# Designing an antibody Fv against a GGDEF domain

An arginine on a helix near the C-terminus, reached by both antibody chains, marks this site on a GGDEF domain-containing protein from Pectobacterium aroidearum.

Target: MAIIDIDLFKNINDQYGHLAGDAVLKELAVLMRMSLRQEDLVARLGGEEFIILLKDISYQTAMMTIERIRKAIEQHTLEYDRQTLHFTISAGIAAYRSDLASVEDWIQLADANLYAAKRQGRNCVK

Starting Fv: VH: EVQLVQSGAEVKKPGSSVKVSCKASGYKVAEYALHWVRQAPGQSLEWIGYISPSQDRIDYNQKFKNRATLTVDNPTNTAYMELSSLRSEDTAFYYCVNHINLPDYWGQGTLVTVSS VL: DIQLTQSPSTLSASVGDRVTITCRASESISEGRLNFLTWFQQKPGKAPKLLMYAASNRASGVPSRFSGSGSGTEFTLTISSLQPDDFATYYCQQDIDDRLSFGQGTKVEVK

Structure prediction before any mutation:
Amino acid sequence: MAIIDIDLFKNINDQYGHLAGDAVLKELAVLMRMSLRQEDLVARLGGEEFIILLKDISYQTAMMTIERIRKAIEQHTLEYDRQTLHFTISAGIAAYRSDLASVEDWIQLADANLYAAKRQGRNCVK
Amino acid sequence: EVQLVQSGAEVKKPGSSVKVSCKASGYKVAEYALHWVRQAPGQSLEWIGYISPSQDRIDYNQKFKNRATLTVDNPTNTAYMELSSLRSEDTAFYYCVNHINLPDYWGQGTLVTVSS
Amino acid sequence: DIQLTQSPSTLSASVGDRVTITCRASESISEGRLNFLTWFQQKPGKAPKLLMYAASNRASGVPSRFSGSGSGTEFTLTISSLQPDDFATYYCQQDIDDRLSFGQGTKVEVK
Repeated sequence: MAIIDIDLFKNINDQYGHLAGDAVLKELAVLMRMSLRQEDLVARLGGEEFIILLKDISYQTAMMTIERIRKAIEQHTLEYDRQTLHFTISAGIAAYRSDLASVEDWIQLADANLYAAKRQGRNCVK
Repeated sequence: EVQLVQSGAEVKKPGSSVKVSCKASGYKVAEYALHWVRQAPGQSLEWIGYISPSQDRIDYNQKFKNRATLTVDNPTNTAYMELSSLRSEDTAFYYCVNHINLPDYWGQGTLVTVSS
Repeated sequence: DIQLTQSPSTLSASVGDRVTITCRASESISEGRLNFLTWFQQKPGKAPKLLMYAASNRASGVPSRFSGSGSGTEFTLTISSLQPDDFATYYCQQDIDDRLSFGQGTKVEVK
């Protein structure tokens, strides 16, 4: 599983308004969907947080897939209301383990890596 | 294993400079953010600054911005904090702190004593 | 910069007591579900030791009697049954903005 969070999303809303923030969320969802297989799951966890479930792949392949998404977003320019918007994401990845007591524990492992990504200056995958 | 090993204690005179080293092992110091903090005896921790070579960013606590210099030497995998124009109130333990992954890794600390 | 205020500054307790330390931030240090709050333990003459990260996660080797909670601007560290090794000074730290701030410390001392 990967948890993806838009870096400094509050700043986008504060500077450009909530409609611009909504446009960023929609564009992120499109870019993620373009980089994923039909069987991969994408869901929104919260206001600026998304979860991706990558089925039947190694941890290394998952890292490469999420890094490809991060790079695509970093290079992307969104046009909104005659302005150009640029944003980045941070992500935390956790492989499924059979010793996990719950899905919440699995999310917590991914959150620890997302936390590390944000502490290392954002715009990275851990 | 990740380790941060700092240079030894120093005794300095007011007005001079000190350069504290922080040698990393178990990872490449240029790839991750490194913070410097200090603690005067009997006081709380105080943030000096942050260096991230991979992101080409350096940031300082405003208190130290004109006196502190943070650098990284890639070949030796060593970070440095230099503090100039030393005063008696700069007497403290100085630490490098790494934010690679959880948990954080701290150097063992370097005591810098400023006295005439 | 974000200011952290700990309470109490000093706490007298006995072995076996439940101890609660509060850390208040001048503005939110949460982003999404993440809380950018770290707890350290420090004994005299020693470097600070990582205790809790992301508000509620124990660092490796930290006993289960330590727990953390909170979000936004209010956070707590709880020791469910104080042990002799727990008499120390405790600090909170934030790093939501890559600029570290520290609380003034809470000294837990024998009653």

The structures are computed, and so is the direction of every binding change; no measurement confirms them.

Numbering is sequential along each chain. Binder residues carry HC or LC, for heavy or light chain; unprefixed residues, such as that arginine, Arg119, are the target's. Each trial modifies the template, the best design so far, and is compared with it.

## Trial 1: HC p.Ile100Val, LC p.Glu31Asp, LC p.Leu34Gln

HC Ile100 grazes Ala116 and Gln120, LC Glu31 forms salt bridges with Lys118 and Arg122, and LC Leu34 packs against Asp111, Leu114 and Tyr115. The variant ranks far lower. No reliable pose emerges, so explanations are tentative: a shorter acid may miss its partners, and glutamine may suit the hydrophobic patch poorly.

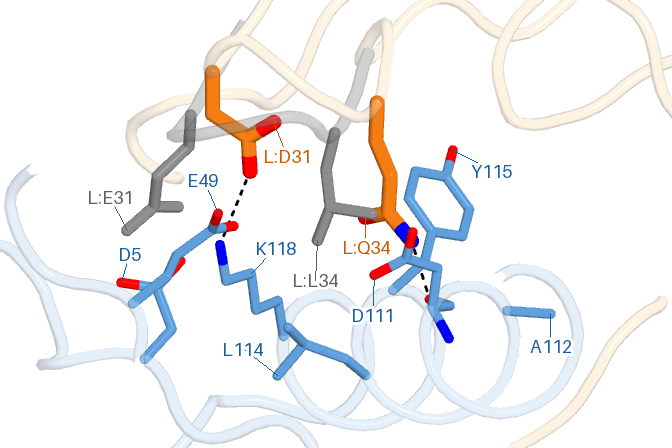
LC p.Glu31Asp and p.Leu34Gln near Leu114, Tyr115 and Lys118, with old side chains gray, new ones orange and target residues blue. Dashes in these pictures mark polar contacts in a single prediction; the text counts only contacts that most of the models share.

## Trial 2: HC p.Tyr32Phe, HC p.Leu102Val, LC p.Gly32Arg

HC Tyr32 rests on Gln120 and HC Leu102 on Tyr115, while LC Gly32 skims Asp5, Glu48 and Glu49. These substitutions are predicted to impair binding. HC Phe32 keeps its contact and LC Arg32 pairs with Glu49, but HC Val102 loses Tyr115 and LC Glu31 loses Arg122. The losses may outweigh the new salt bridge.

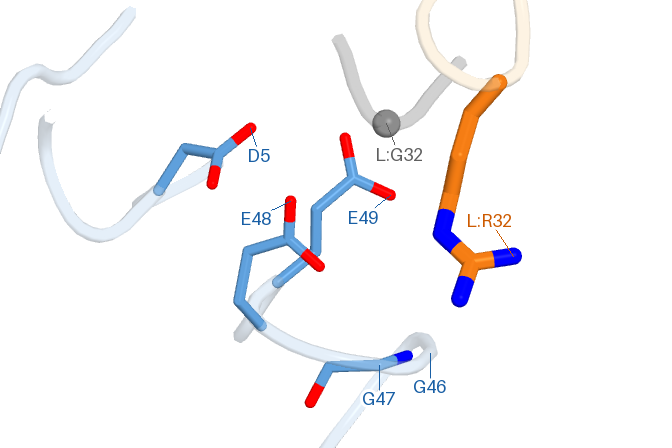
LC p.Gly32Arg beside Asp5, Gly46 and Glu49.

## Trial 3: HC p.Gln55Lys, HC p.Leu102Gln

HC Gln55 hydrogen-bonds to the backbone of Gln120, Gly121 and Arg122; HC Leu102 lies against Tyr115. The result is a far better predicted binder and becomes the template. Neither new side chain makes a lasting contact, so direct interactions do not explain the gain. New backbone bonds, HC Ala33 to Gln120 and HC Arg57 to Gly121, may contribute.

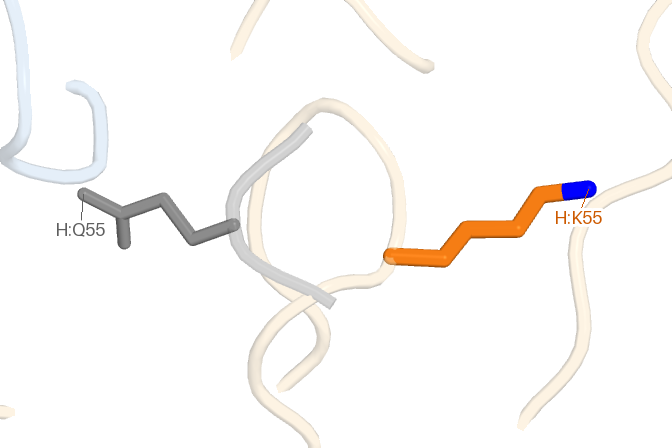
HC p.Gln55Lys, with the old binder laid onto the new pose and no target residue near enough to draw.

## Trial 4: HC p.Val29Ile, HC p.Arg57Lys, HC p.Asn101Asp

HC Val29 has no regular partner, HC Arg57 bonds to the Gly121 backbone, and HC Asn101 touches Ala116. This design ranks worse. The pose shifts, no replacement holds a contact, and HC Ala33 releases Gln120, suggesting a looser grip on the helix end.

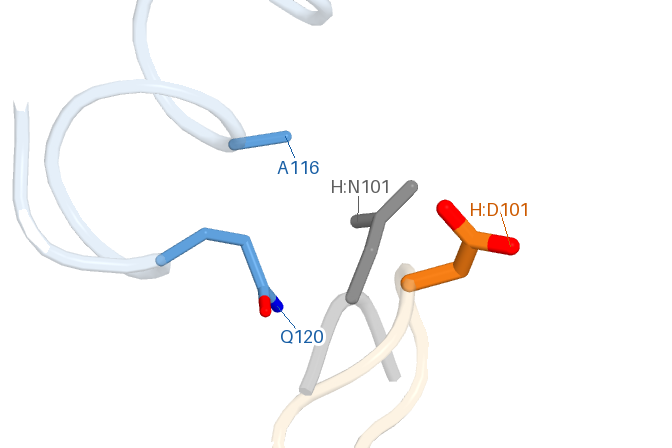
HC p.Asn101Asp near Ala116 and Gln120.

## Trial 5: HC p.Arg57Trp, HC p.His99Phe, LC p.Asp98Trp

HC Arg57 bonds to Gly121, HC His99 lies along Arg119, and LC Asp98 pairs with Arg122. Together, the substitutions are predicted to impair binding greatly. HC Phe99 stays on Arg119, while both tryptophans press on Gly121 and their predecessors' polar bonds vanish. Two large rings may crowd this turn.

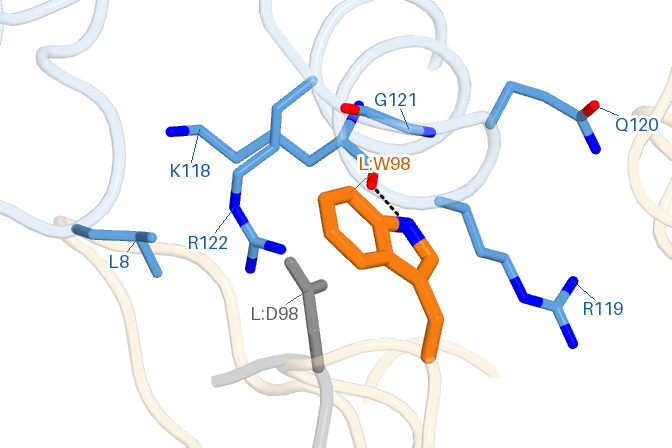
LC p.Asp98Trp near Gly121 and Arg122.

## Trial 6: HC p.Ala33Met, HC p.Ser52Asn, LC p.Asp98Leu

HC Ala33 bonds backbone to backbone with Gln120, HC Ser52 brushes Gly121, and LC Asp98 pairs with Arg122. The variant ranks higher and is the new template.

In a shifted pose, HC Met33 packs against Gln120, HC Asn52 bonds to its backbone, and LC Leu98 covers Arg119 and Gly121. HC Lys55 now reaches the Arg122 and Asn123 backbone. Together these plausibly repay the lost salt bridge.

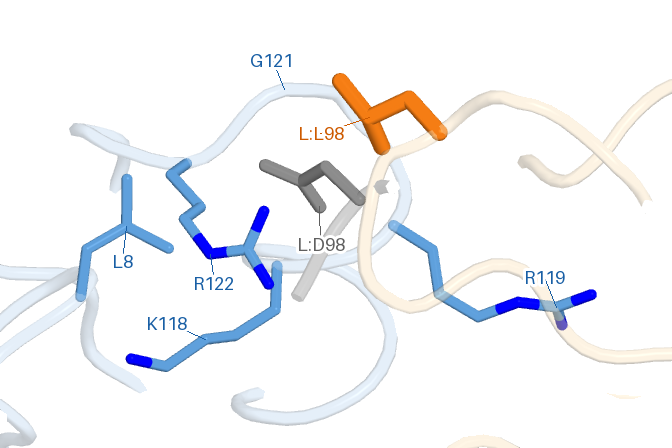
LC p.Asp98Leu near Arg119, Gly121 and Arg122.

## Trial 7: HC p.Ser54Val, HC p.His99Val, LC p.Asn57Tyr

HC Ser54 lacks a steady partner, HC His99 packs against and hydrogen-bonds to Arg119, and LC Asn57 grazes Gln108. The design ranks about level, and the template stays. HC Val54 remains uninvolved, HC Val99 keeps the packing without that bond, and LC Tyr57 settles on Gln108. Gain and loss may cancel.

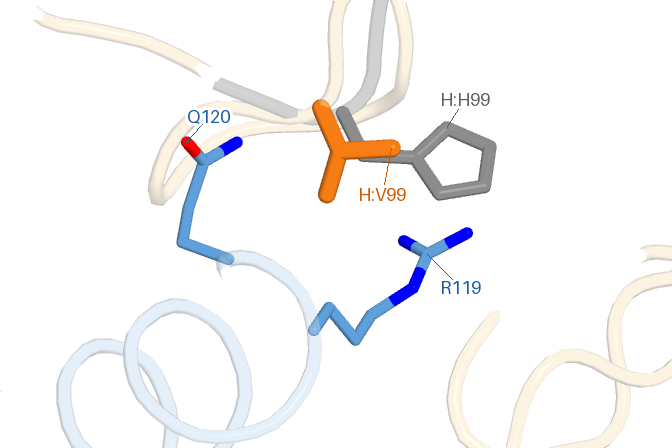
HC p.His99Val beside Arg119 and Gln120.

## Trial 8: HC p.Tyr32Ile, HC p.Asn52Leu, LC p.Arg33Ala

HC Tyr32 and HC Asn52 both contact Gln120, and LC Arg33 bridges Glu49 and Asp111. A poorer predicted binder results. HC Ile32 disengages, HC Leu52 cannot make the side-chain hydrogen bond, and LC Ala33 loses both salt bridges. Any of these could be responsible.

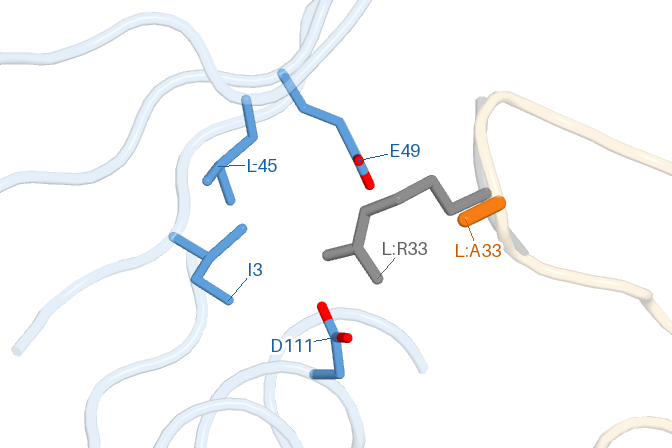
LC p.Arg33Ala near Glu49 and Asp111.

## Trial 9: HC p.Asn98His, LC p.Arg33Thr, LC p.Asn35Gly

HC Asn98 skims Gln120 and LC Asn35 skims Tyr115, while LC Arg33 holds its two acids. This combination ranks lower. LC Thr33 hydrogen-bonds to Glu49, and the other contacts change little. A neutral bond probably cannot replace the positive charge.

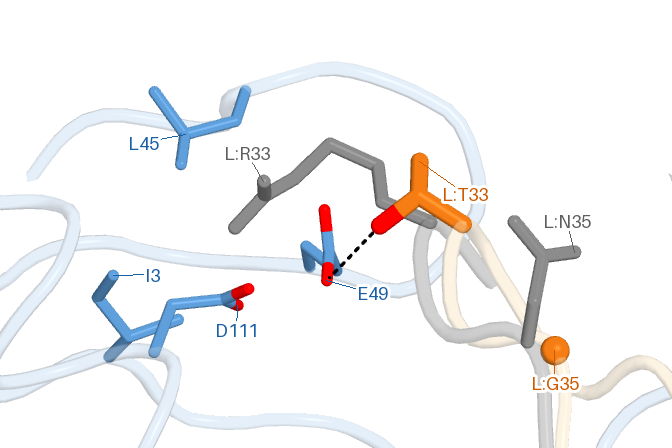
LC p.Arg33Thr and p.Asn35Gly, with Glu49 and Asp111.

## Trial 10: HC p.His99Val, HC p.Pro103Leu, LC p.Asn57Tyr

HC His99 engages Arg119, HC Pro103 makes no consistent contact, and LC Asn57 brushes Gln108. The set is predicted to improve binding and is carried forward.

HC Val99 and LC Tyr57 behave as in trial 7, which points to HC Leu103, although omitting HC p.Ser54Val could matter too. The leucine only grazes Arg119, but the backbone of HC Gln102 now bonds to that arginine. Removing proline's ring may let the loop adjust.

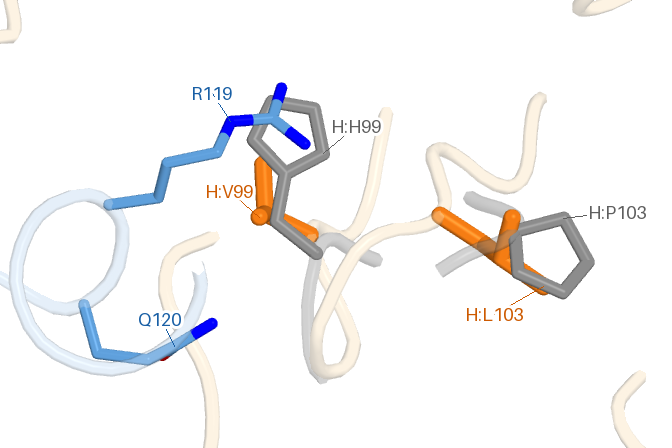
HC p.His99Val and p.Pro103Leu near Arg119 and Gln120.

## Trial 11: LC p.Asn35Val, LC p.Phe36Arg, LC p.Asp95Glu

LC Asn35 grazes Tyr115, LC Phe36 nestles against Tyr115, Lys118 and Arg119, and LC Asp95 pairs with Arg119. The variant is a much poorer predicted binder. LC Val35 changes little and LC Glu95 keeps the salt bridge, but LC Arg36 puts positive charge beside Lys118 and Arg122. Repulsion is the likeliest cause.

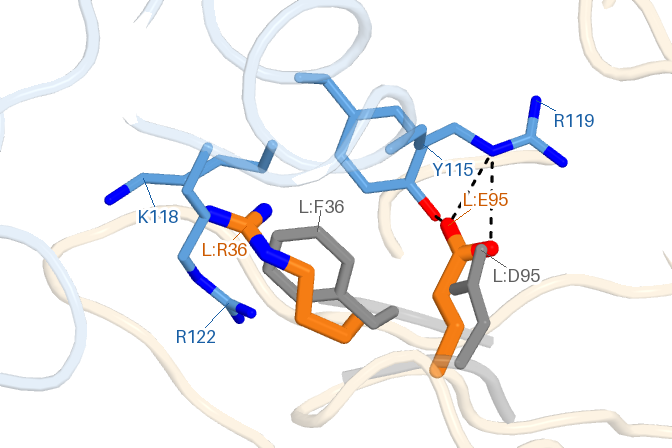
LC p.Phe36Arg and p.Asp95Glu among Tyr115, Lys118, Arg119 and Arg122.

## Trial 12: LC p.Glu31Asn, LC p.Arg33Asp

LC Glu31 pairs with Lys118 and Arg122, despite nearby Asp5 and Asp7; LC Arg33 pairs with Glu49 and Asp111. The design ranks far worse. LC Asn31 barely reaches the target, and LC Asp33 faces the like charge of Glu49. The loop apparently needs charges that complement the target's.

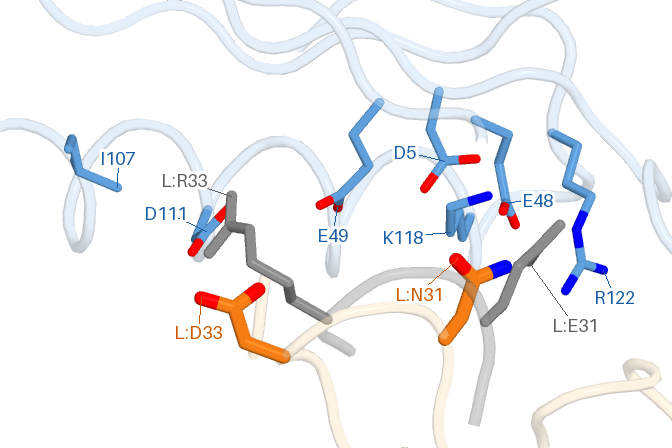
LC p.Glu31Asn and p.Arg33Asp near Glu49, Asp111, Lys118 and Arg122.

## Trial 13: HC p.Met33Leu, HC p.Val99Gln, HC p.Asn101Phe

HC Met33 packs against Gln120, HC Val99 against Arg119, and HC Asn101 lightly touches both and Ala116. These changes are predicted to impair binding. HC Gln99 preserves its contacts and HC Phe101 adds none. HC Leu33 keeps its backbone bond but loses the packing, perhaps for want of methionine's reach.

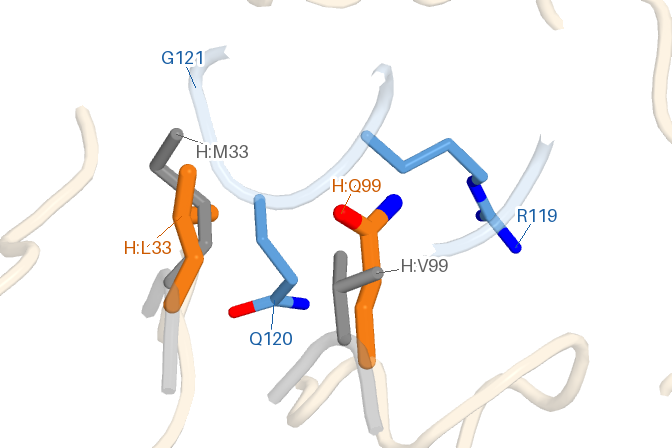
HC p.Met33Leu and p.Val99Gln near Arg119, Gln120 and Gly121.

## Trial 14: LC p.Tyr57Ser, LC p.Asp95Glu

LC Tyr57 rests on Gln108, and LC Asp95 pairs with Arg119. Predicted binding is essentially unchanged, so the template stays. LC Ser57 leaves Gln108, while LC Glu95 keeps the salt bridge and bonds to Tyr115. Either acid seems acceptable, strengthening the case against LC Arg36 in trial 11.

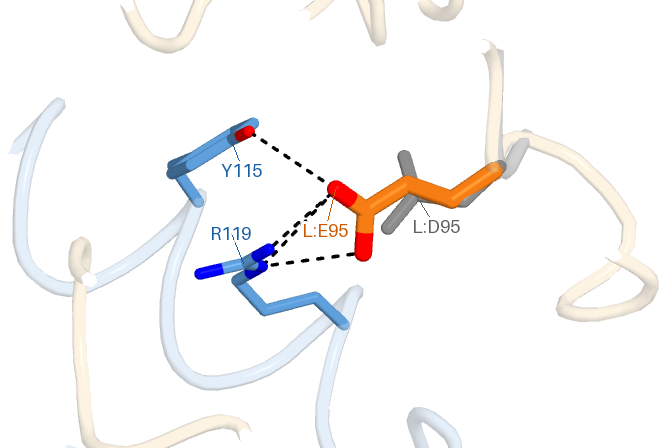
LC p.Asp95Glu beside Tyr115 and Arg119.

## Trial 15: LC p.Leu34Met, LC p.Ala54Met

LC Leu34 packs against Leu114 and Tyr115; LC Ala54 touches Tyr115 and bonds to it through its backbone. The pair ranks lower. LC Met34 extends to Asp111 and Lys118, but LC Met54 loses the bond and LC Phe36 leaves Arg119. Longer side chains may disturb a snug fit.

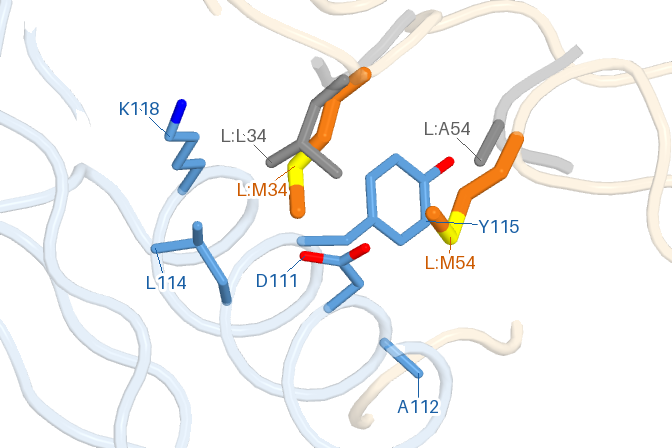
LC p.Leu34Met and p.Ala54Met around Leu114 and Tyr115.

## Trial 16: HC p.Leu103Val, HC p.Asp104Pro

HC Leu103 brushes Arg119, and HC Asp104 forms a salt bridge with it. This variant is a poorer predicted binder. Neither replacement maintains contact, and HC Gln102 loses Tyr115 and Arg119. Both the missing charge and proline's rigidity could contribute.

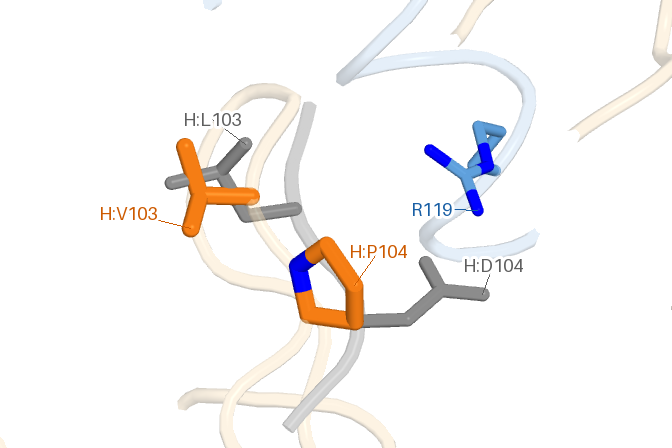
HC p.Asp104Pro and p.Leu103Val near Arg119.

## The resulting design

The best design comes from trial 10 and retains the substitutions of trials 3 and 6. It ranks far higher than the starting Fv, with a confidently predicted interface.

Final Fv: VH: EVQLVQSGAEVKKPGSSVKVSCKASGYKVAEYMLHWVRQAPGQSLEWIGYINPSKDRIDYNQKFKNRATLTVDNPTNTAYMELSSLRSEDTAFYYCVNVINQLDYWGQGTLVTVSS VL: DIQLTQSPSTLSASVGDRVTITCRASESISEGRLNFLTWFQQKPGKAPKLLMYAASYRASGVPSRFSGSGSGTEFTLTISSLQPDDFATYYCQQDIDLRLSFGQGTKVEVK

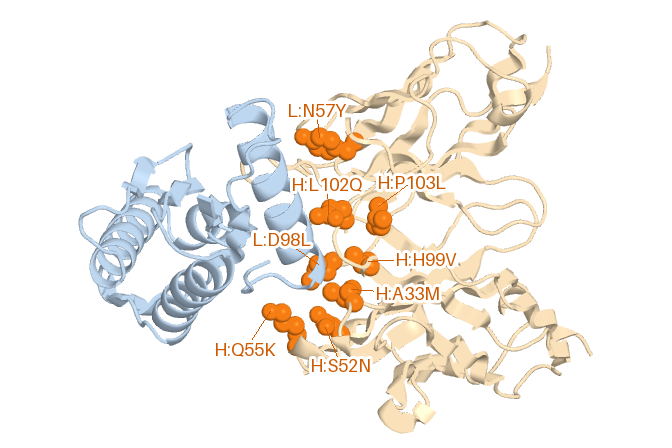
The final complex, with the target pale blue, the binder pale orange and side chains that differ from the start as orange spheres.

## What this target wants

The predictions favor enclosing Arg119 with acids at HC 104 and LC 95, while HC Val99 and LC Leu98 pack against it. Around Tyr115 they favor LC Leu34, Phe36 and Tyr53, with a small residue at LC 54. LC Glu31 should face Lys118 and Arg122, and LC Arg33 should face Glu49 and Asp111. From Gln120 to Asn123, they favor backbone hydrogen bonds from HC Asn52 and Lys55, supported by packing from HC Met33.

They disfavor positive charge at LC 36, removing the charges at LC 31 and 33, paired tryptophans at Gly121, and proline at HC 103 or 104. Because substitutions were tested in groups, each single-position preference remains an inference.